# Side-chain swaps in a minibinder against a DUF6935 domain-containing protein

The target is a DUF6935 domain-containing protein.

Target sequence: MNLSEFKKLWDKLGTTEEGAIKCYIIGAIEYVNGNDDGEKMCAMTIPKNYLNKKGLLGPSEKYLLTHMKEQPDTPKSYLGGTPENDYAYSYDNDLVVLENKSQRGEKSSKLFIQSGGKDFPTPVRLRKNKHGYWKLFSTGSIATGVKETEDDDF

Starting binder sequence: MTAREIARRLVEEARSLSVDEKKYILEQAKRNGLKFSALTAAAEVLGKIDEDEAQDFYHNGKGDLDLLAMVI

A model of the two together, with the target as the first chain:
């Protein structure tokens, strides 16, 4: 996915909490798959004050992407990946939102999303900006690791 | 310096520290027995992460001190 295609996706999906989270995860998957524009994709989904002077990710947010690149199954686990399917994913999959655990407000929300590789659901805090886009205020839990695929070749 | 004191310093100064400074302090913390749970608890007490984020780190963090130190 190129950056122009991602911008169109963001304009459509970024107006809901789960759509904004999905866009961050798509940017992370693009990054771990070797698309350098994945950093810019993720940068669209987080608050501007988390960005550096060039409009790119600051050190902490950039570290999350480089960490996920070392464990690329982590972002894939939110879009269909499990240990059983070698973390196969699709951008056509929706996030699994645990609505009974989640809190949705007018301008501030906390969603719990299910990873296919973790036992505990992932909390994500968001706030809606003045333009109607939801921004992720917490991304650290998205990057916590997932279970390894068993790769026994005996 | 105790593991608790090191944890507090990391949490309080996290955003002002460079990556290299964080790594240095974290290496000293590991030598002094800093536990992943102790850093997580310090981050929650000081408001850097909320209760739900702390639970995620307890269950899914896999003891990764470097990850936790970088996100707080």
């Amino acid at each position: 996915m190129n950056l122009s295609e991602f911008k169109k996706l963001w304009d459509k999906l970024g107006t809901t909490e789960e759509g904004a989270i999905k866009c961050y995860i798509i940017g992370a998957i693009e990054y771990v798959n070797g698309n350098d524009d994945g950093e810019k994709m993720c940068a669209m989904t987080i608050p501007k004050n988390y960005l550096n002077k060039k409009g790119l990710l600051g050190p902490s947010e950039k570290y999350l992407l480089t960490h996920m690149k070392e464990q690329p199954d982590t972002p894939k686990s939110y879009l269909g990946g499990t240990p059983e399917n070698d973390y196969a994913y699709s951008y056509d999959n929706d996030l699994v939102v645990l609505e009974n655990k989640s809190q949705r407000g007018e301008k501030s929300s906390k969603l719990f999303i299910q990873s296919g590789g973790k036992d505990f659901p992932t909390p994500v805090r968001l706030r809606k900006n003045k333009h109607g886009y939801w921004k992720l205020f917490s991304t650290g839990s998205i990057a916590t690791g997932v279970k390894e695929t068993e790769d026994d070749d005996f | 310096m105790t593991a608790r004191e090191i944890a507090r310093r990391l949490v309080e100064e996290a955003r002002s520290l460079s990556v290299d400074e964080k790594k240095y302090i974290l290496e000293q913390a590991k030598r002094n027995g800093l536990k992943f749970s102790a850093l997580t608890a310090a981050a929650e007490v000081l408001g850097k992460i909320d209760e739900d984020e702390a639970q995620d780190f307890y269950h899914n963090g896999k003891g990764d001190l470097d990850l936790l130190a970088m996100v707080i």

Every structure and outcome here is a computed prediction, not a laboratory measurement.

## 1. Position 52

Changing the binder's aspartate 52 to tyrosine leaves predicted affinity about the same. The starting design cannot be placed confidently on the target, whereas Tyr52, in the binder's fourth helix, is modelled against target Phe112 and Pro123. These suit an aromatic ring, but the starting design remains the incumbent, or best design so far.

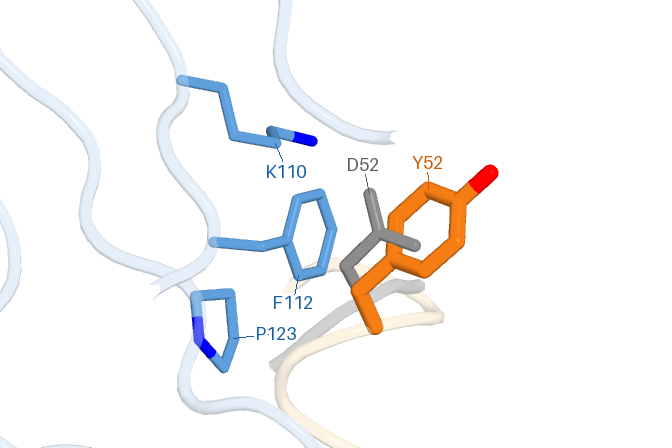
Aspartate 52 to tyrosine, with the old side chain in gray, the new one in orange and target Lys110, Phe112 and Pro123 in blue. These views use one predicted model apiece and draw its polar contacts as dashes; some don't hold up in repeat predictions, and the text doesn't count them.

## 2. Positions 50, 57 and 64

Swapping aspartate 50 to serine, phenylalanine 57 to tryptophan and aspartate 64 to glycine decreases predicted affinity. The variant loses two loop charges and gains a larger ring in helix 4. Neither it nor the incumbent has a reliable placement, so contacts cannot explain its rejection.

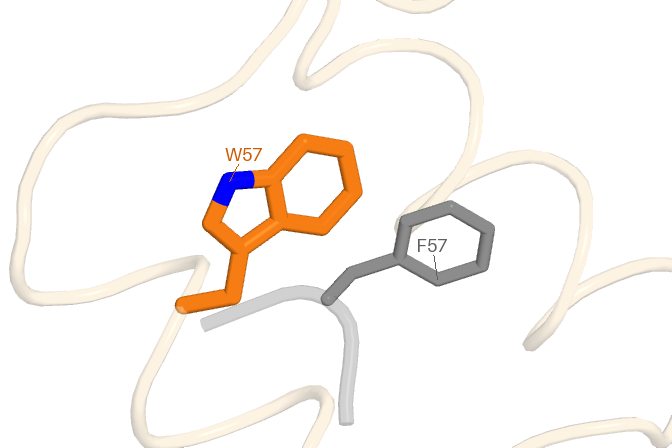
Phenylalanine 57 to tryptophan, with the old binder overlaid on the new pose and no target residue near enough to draw.

## 3. Position 70

With methionine 70 to alanine, computed binding goes up. The binder now takes a definite position, with Ala70 in helix 5 touching target Leu64 and hydrogen-bonding through its backbone to target Ser60. The smaller side chain may let the two helices approach more closely. This variant becomes the incumbent.

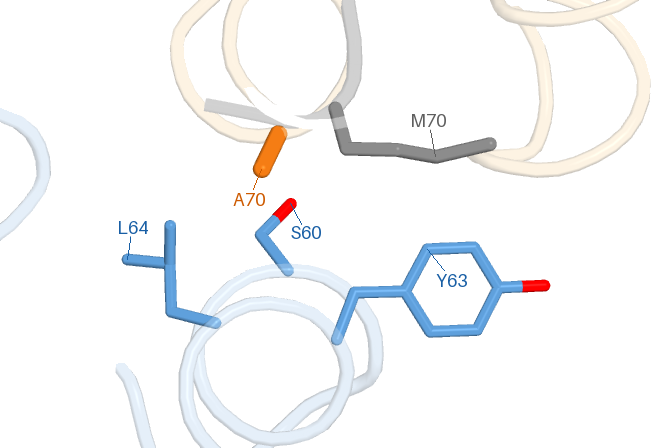
Methionine 70 to alanine, beside target Ser60, Tyr63 and Leu64.

## 4. Positions 59 and 60

Histidine 59 to arginine and asparagine 60 to tyrosine, both in helix 4, barely move predicted affinity. Arg59 rests on target Phe120, as the histidine does. Tyr60 retains the asparagine's contact with target Lys118, adds Phe120 and hydrogen-bonds to the backbone of Asp119 and Phe120. Losses elsewhere, including binder Lys62's hydrogen bond to target Val146, may offset these gains. The incumbent stands.

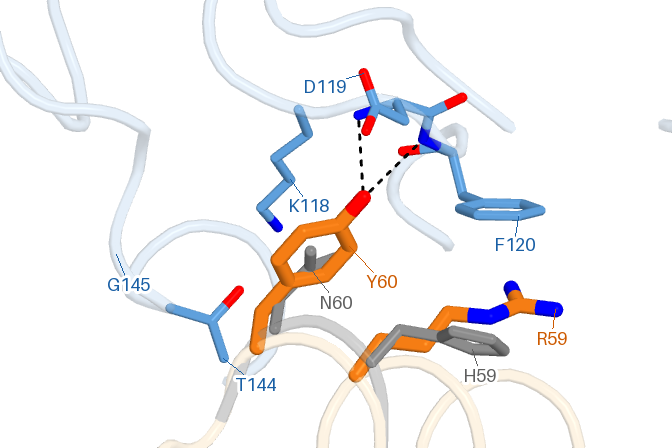
Asparagine 60 to tyrosine and histidine 59 to arginine, with target Lys118, Asp119, Phe120, Thr144 and Gly145.

## 5. Positions 40, 53 and 60

A variant combining threonine 40 to valine, glutamate 53 to aspartate and asparagine 60 to tyrosine is predicted to bind more tightly. Position 40, in helix 3, has no consistent target contact. The shorter Asp53, in helix 4, preserves a salt bridge to target Arg125, shifts its hydrogen bond from Ser138 to Ser141 and leaves Pro123. Tyr60 again reaches the target's Lys118–Phe120 loop. All three swaps are kept, and none can be credited alone.

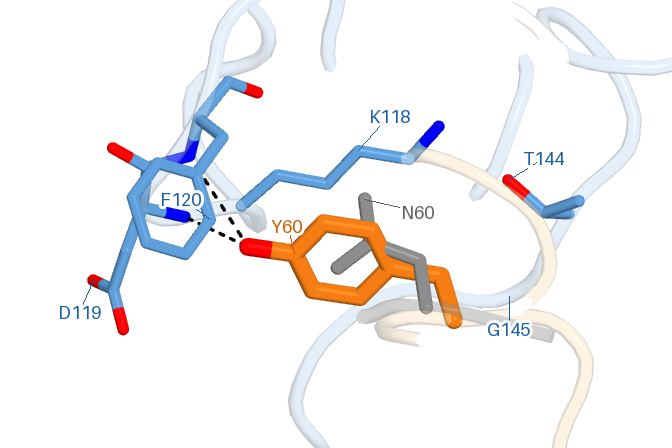
Asparagine 60 to tyrosine, near target Lys118, Asp119, Phe120, Thr144 and Gly145.

## 6. Position 67

Computed binding goes down sharply with leucine 67 to glycine. The incumbent's Leu67, in helix 5, lies against target His67 and Thr144, and the variant has no dependable placement. Glycine removes that packing and may also loosen the helix. Leucine stays.

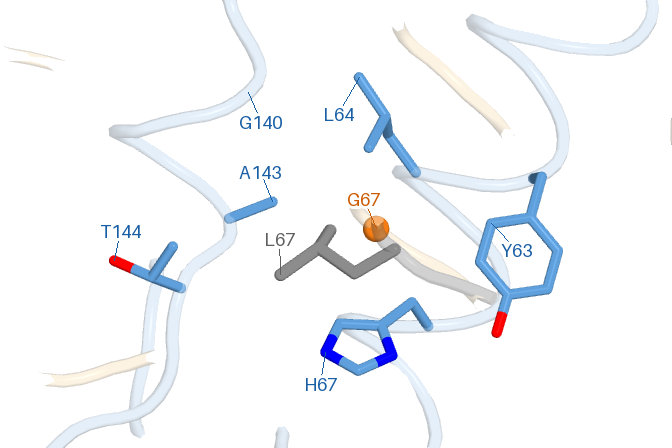
Leucine 67 to glycine, overlaid on the earlier pose, with target Tyr63, Leu64, His67, Ala143 and Thr144.

## 7. Position 61

Glycine 61 to aspartate decreases predicted affinity greatly. Gly61 makes no lasting target contact, yet replacing it leaves the binder's position uncertain. The loop after helix 4 may need a backbone shape that glycine adopts easily, or may lack room for a charged side chain. The swap is discarded.

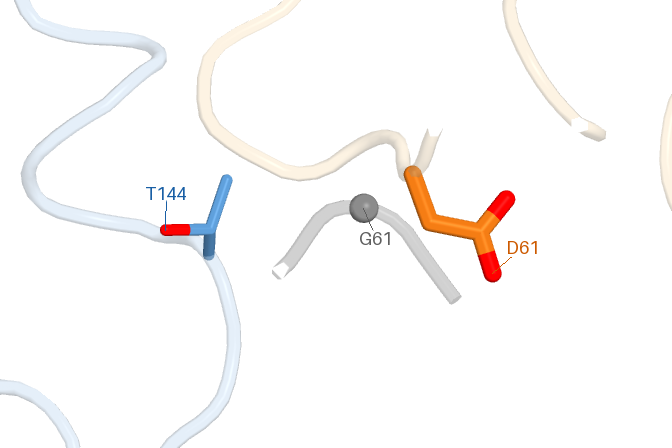
Glycine 61 to aspartate, overlaid on the earlier pose, near target Thr144.

## 8. Positions 56 and 59

Aspartate 56 to histidine with histidine 59 to valine leaves computed binding essentially level. In helix 4, Asp56 forms a salt bridge with target Lys118 and a hydrogen bond with Thr144. His56 instead hydrogen-bonds to target Lys118, Thr122 and the Pro121 backbone and packs more broadly, perhaps compensating. Val59 still touches target Phe120. The incumbent is unchanged.

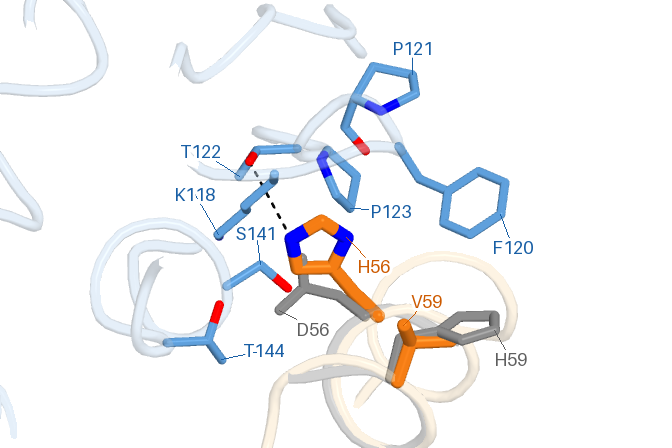
Aspartate 56 to histidine and histidine 59 to valine, with target Lys118, Phe120 through Pro123, Ser141 and Thr144.

## 9. Position 48

Predicted affinity increases with lysine 48 to valine. Neither side chain at this loop position engages the target consistently, so contacts offer no explanation. Removing a positive charge might help a nearby acidic stretch of the binder approach basic target residues. Val48 is carried forward.

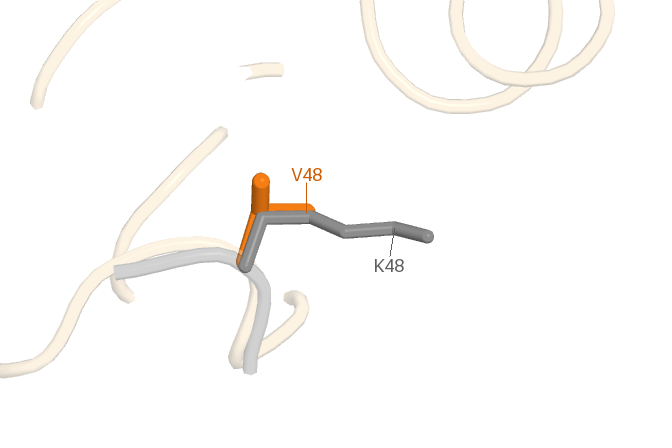
Lysine 48 to valine, with no target residue near enough to draw.

## 10. Positions 53, 59 and 60

With aspartate 53 to glutamate, histidine 59 to glutamine and tyrosine 60 to asparagine, the binder is predicted to bind much more weakly. Glu53 holds the salt bridge to target Arg125, and Gln59 stays on target Phe120. Asn60, however, touches only target Lys118, and binder Phe57 leaves target Gly140. Losing the tyrosine's packing and hydrogen bonds is a plausible cause, though it is not isolated. All three swaps are dropped.

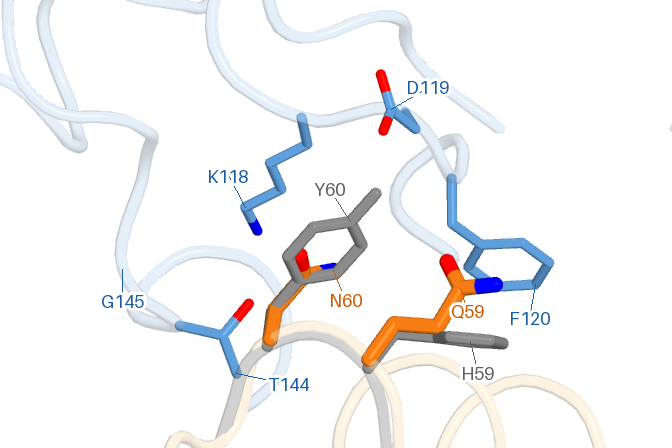
Tyrosine 60 to asparagine and histidine 59 to glutamine, with target Lys118, Asp119, Phe120, Thr144 and Gly145.

## 11. Positions 60 and 62

Tyrosine 60 to aspartate and lysine 62 to arginine send computed binding steeply down. Asp60 still hydrogen-bonds to the target backbone, but gives up packing on Phe120 and brings a negative charge near target Asp119. In the adjoining binder loop, Arg62 loses the lysine's contact with target Gly145 and its hydrogen bond to the Val146 backbone. Either swap could be responsible, and neither is kept.

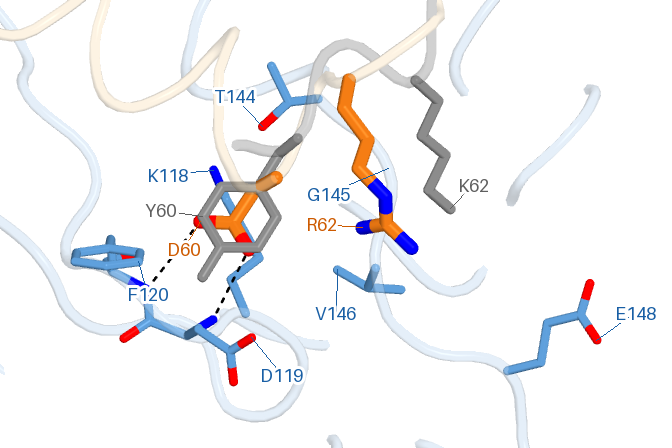
Tyrosine 60 to aspartate and lysine 62 to arginine, with target Lys118 through Phe120, Thr144 through Val146, and Glu148.

## 12. Positions 53 and 56

A large decrease in predicted affinity follows aspartate 53 to isoleucine with aspartate 56 to histidine. Ile53 touches target Pro123 and Arg125 but cannot replace the salt bridge to Arg125 or the hydrogen bond to Ser141. His56 again trades the salt bridge to target Lys118 for a hydrogen bond. Since His56 is tolerated in trial 8, suspicion falls on Ile53 or on losing both charges together. The incumbent holds.

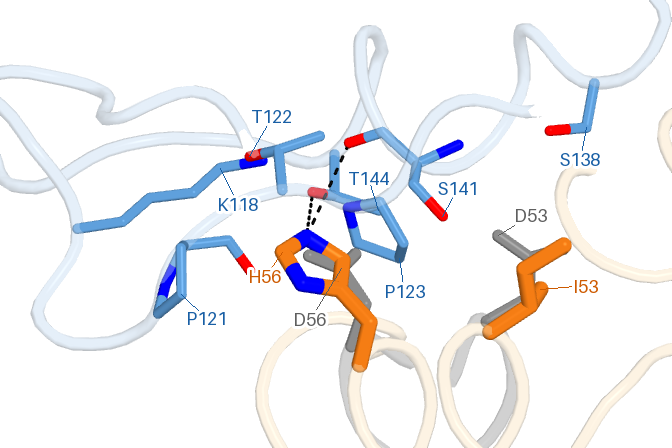
Aspartate 53 to isoleucine and aspartate 56 to histidine, with target Lys118, Pro121 through Pro123, Ser138, Ser141 and Thr144.

## 13. Positions 20 and 27

Computed binding goes up with aspartate 20 to glutamate and glutamate 27 to arginine. Both lie in helix 2 without persistent target contacts. Binder Leu67 gains target Tyr63, while binder Val19 and Asp66 lose target Pro59 and Tyr63, respectively. These shifts do not clearly explain the result, but the pair joins the incumbent.

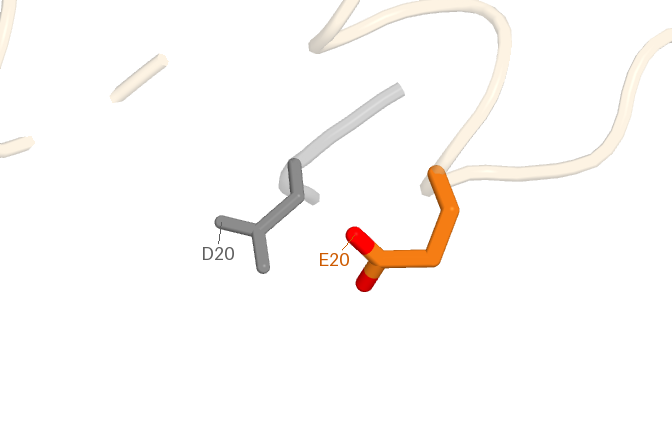
Aspartate 20 to glutamate, with the old binder overlaid on the new pose and no target residue near enough to draw.

## 14. Positions 59 and 65

The binder is predicted to bind more tightly after histidine 59 to arginine and leucine 65 to valine. Arg59 maintains the contact with target Phe120, and position 65, in helix 5, has no regular target partner. Binder Val19 regains target Pro59, while Lys23 and Asp66 replace Leu67 against target Tyr63. This suggests a small repositioning, attributable to neither swap alone. Both are retained.

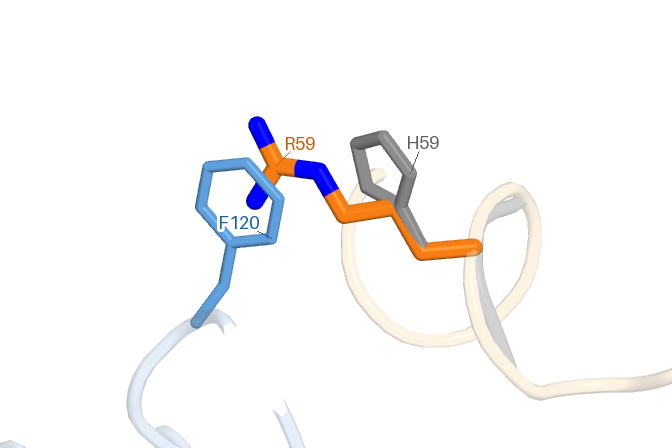
Histidine 59 to arginine, beside target Phe120.

## 15. Positions 10 and 19

Leucine 10 to isoleucine with valine 19 to isoleucine increases predicted affinity. Position 10, in helix 1, stays clear of the target, while Ile19 meets target Pro59 as the valine does. Its extra carbon may fit the proline ring better, although an effect of Ile10 on the fold is also possible. The variant takes over as incumbent.

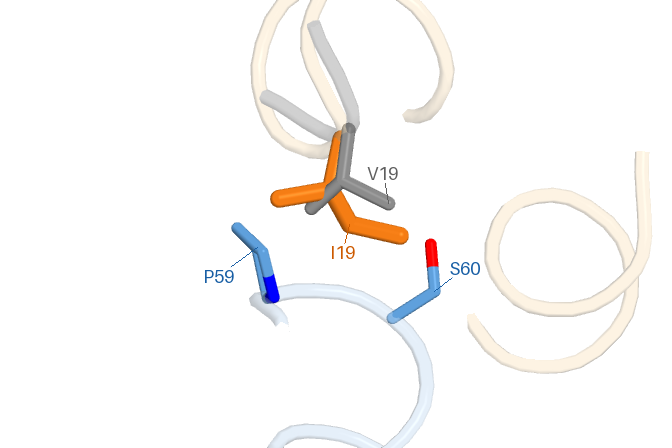
Valine 19 to isoleucine, near target Pro59 and Ser60.

## 16. Positions 53 and 57

Aspartate 53 to arginine and phenylalanine 57 to glutamate bring computed binding far down, and the binder can no longer be placed reliably. Arg53 would put a positive charge where the aspartate pairs with target Arg125. Glu57 would put a negative one where the phenyl ring covers target Gly140 and Thr144. Either could disrupt the interface, and both are rejected.

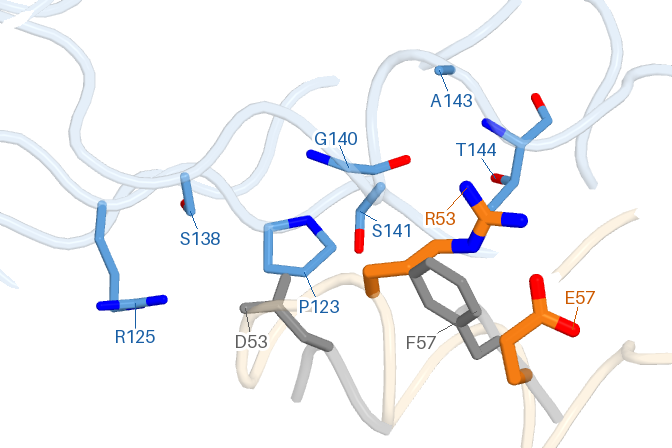
Aspartate 53 to arginine and phenylalanine 57 to glutamate, overlaid on the earlier pose, with target Pro123, Arg125, Gly140, Ser141 and Thr144.

## 17. Positions 23 and 67

Predicted affinity decreases heavily with lysine 23 to arginine and leucine 67 to tyrosine. In the incumbent, Lys23 lies on target Tyr63 and Leu67 on target His67 and Thr144, whereas the variant has no well-defined placement. Tyrosine may be too bulky for this site, though Arg23 could contribute. Neither swap is adopted.

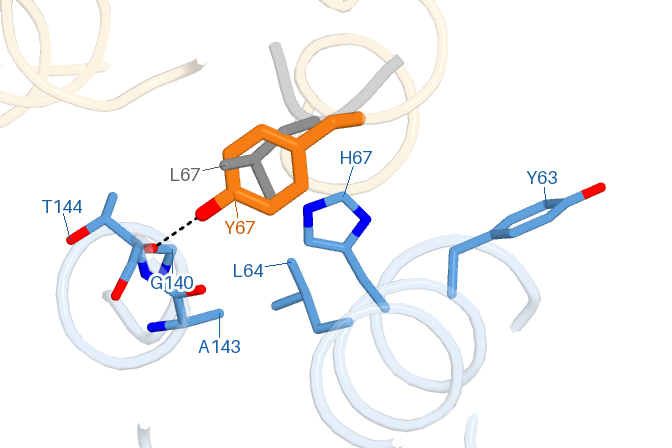
Leucine 67 to tyrosine, with target Tyr63, Leu64, His67, Gly140, Ala143 and Thr144.

## The best design and what the target favors

The best design, from trial 15, has a confidently modelled interface and is predicted to bind far more tightly than the start.

Final binder sequence: MTAREIARRIVEEARSLSIEEKKYILRQAKRNGLKFSALVAAAEVLGVIDEDDAQDFYRYGKGDVDLLAAVI

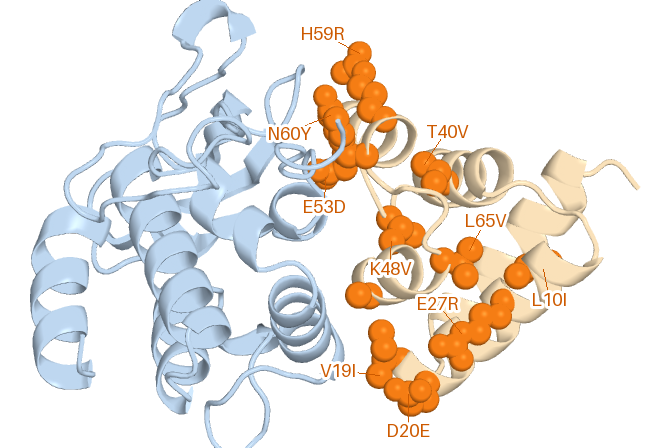
The final complex, with the target in pale blue, the binder in pale orange and side chains that differ from the start as orange spheres.

The predictions favor acidic residues in and just before the binder's helix 4. Asp50 pairs with target Lys110 and Arg125, Asp52 with Lys110, Asp53 with Arg125, and Asp56 with Lys118. Variants without an acid at 53 fare badly, while 52 and 56 each tolerate a ring in one trial.

Further along that helix, they favor aromatic side chains: binder Phe57 over target Gly140 and Thr144, and binder Tyr60 against the target's Lys118–Phe120 loop. Position 59 is permissive, reaching target Phe120 with every side chain tried. The following binder loop does best with Gly61 and with Lys62, which bonds to the backbone of target Val146.

Against the target's helix, they favor a mid-sized hydrophobic leucine at binder position 67, a small alanine at 70 and an aliphatic residue at 19, with binder Lys23 and Asp66 on target Tyr63.

The predictions disfavor glycine at 67 and aspartate at 61. With less certainty, because the swaps come in combination, they also argue against a hydrophobic or positive residue at 53, an acid at 57 or 60, and tyrosine at 67. Positions without direct target contact still merit testing, as Val48 shows.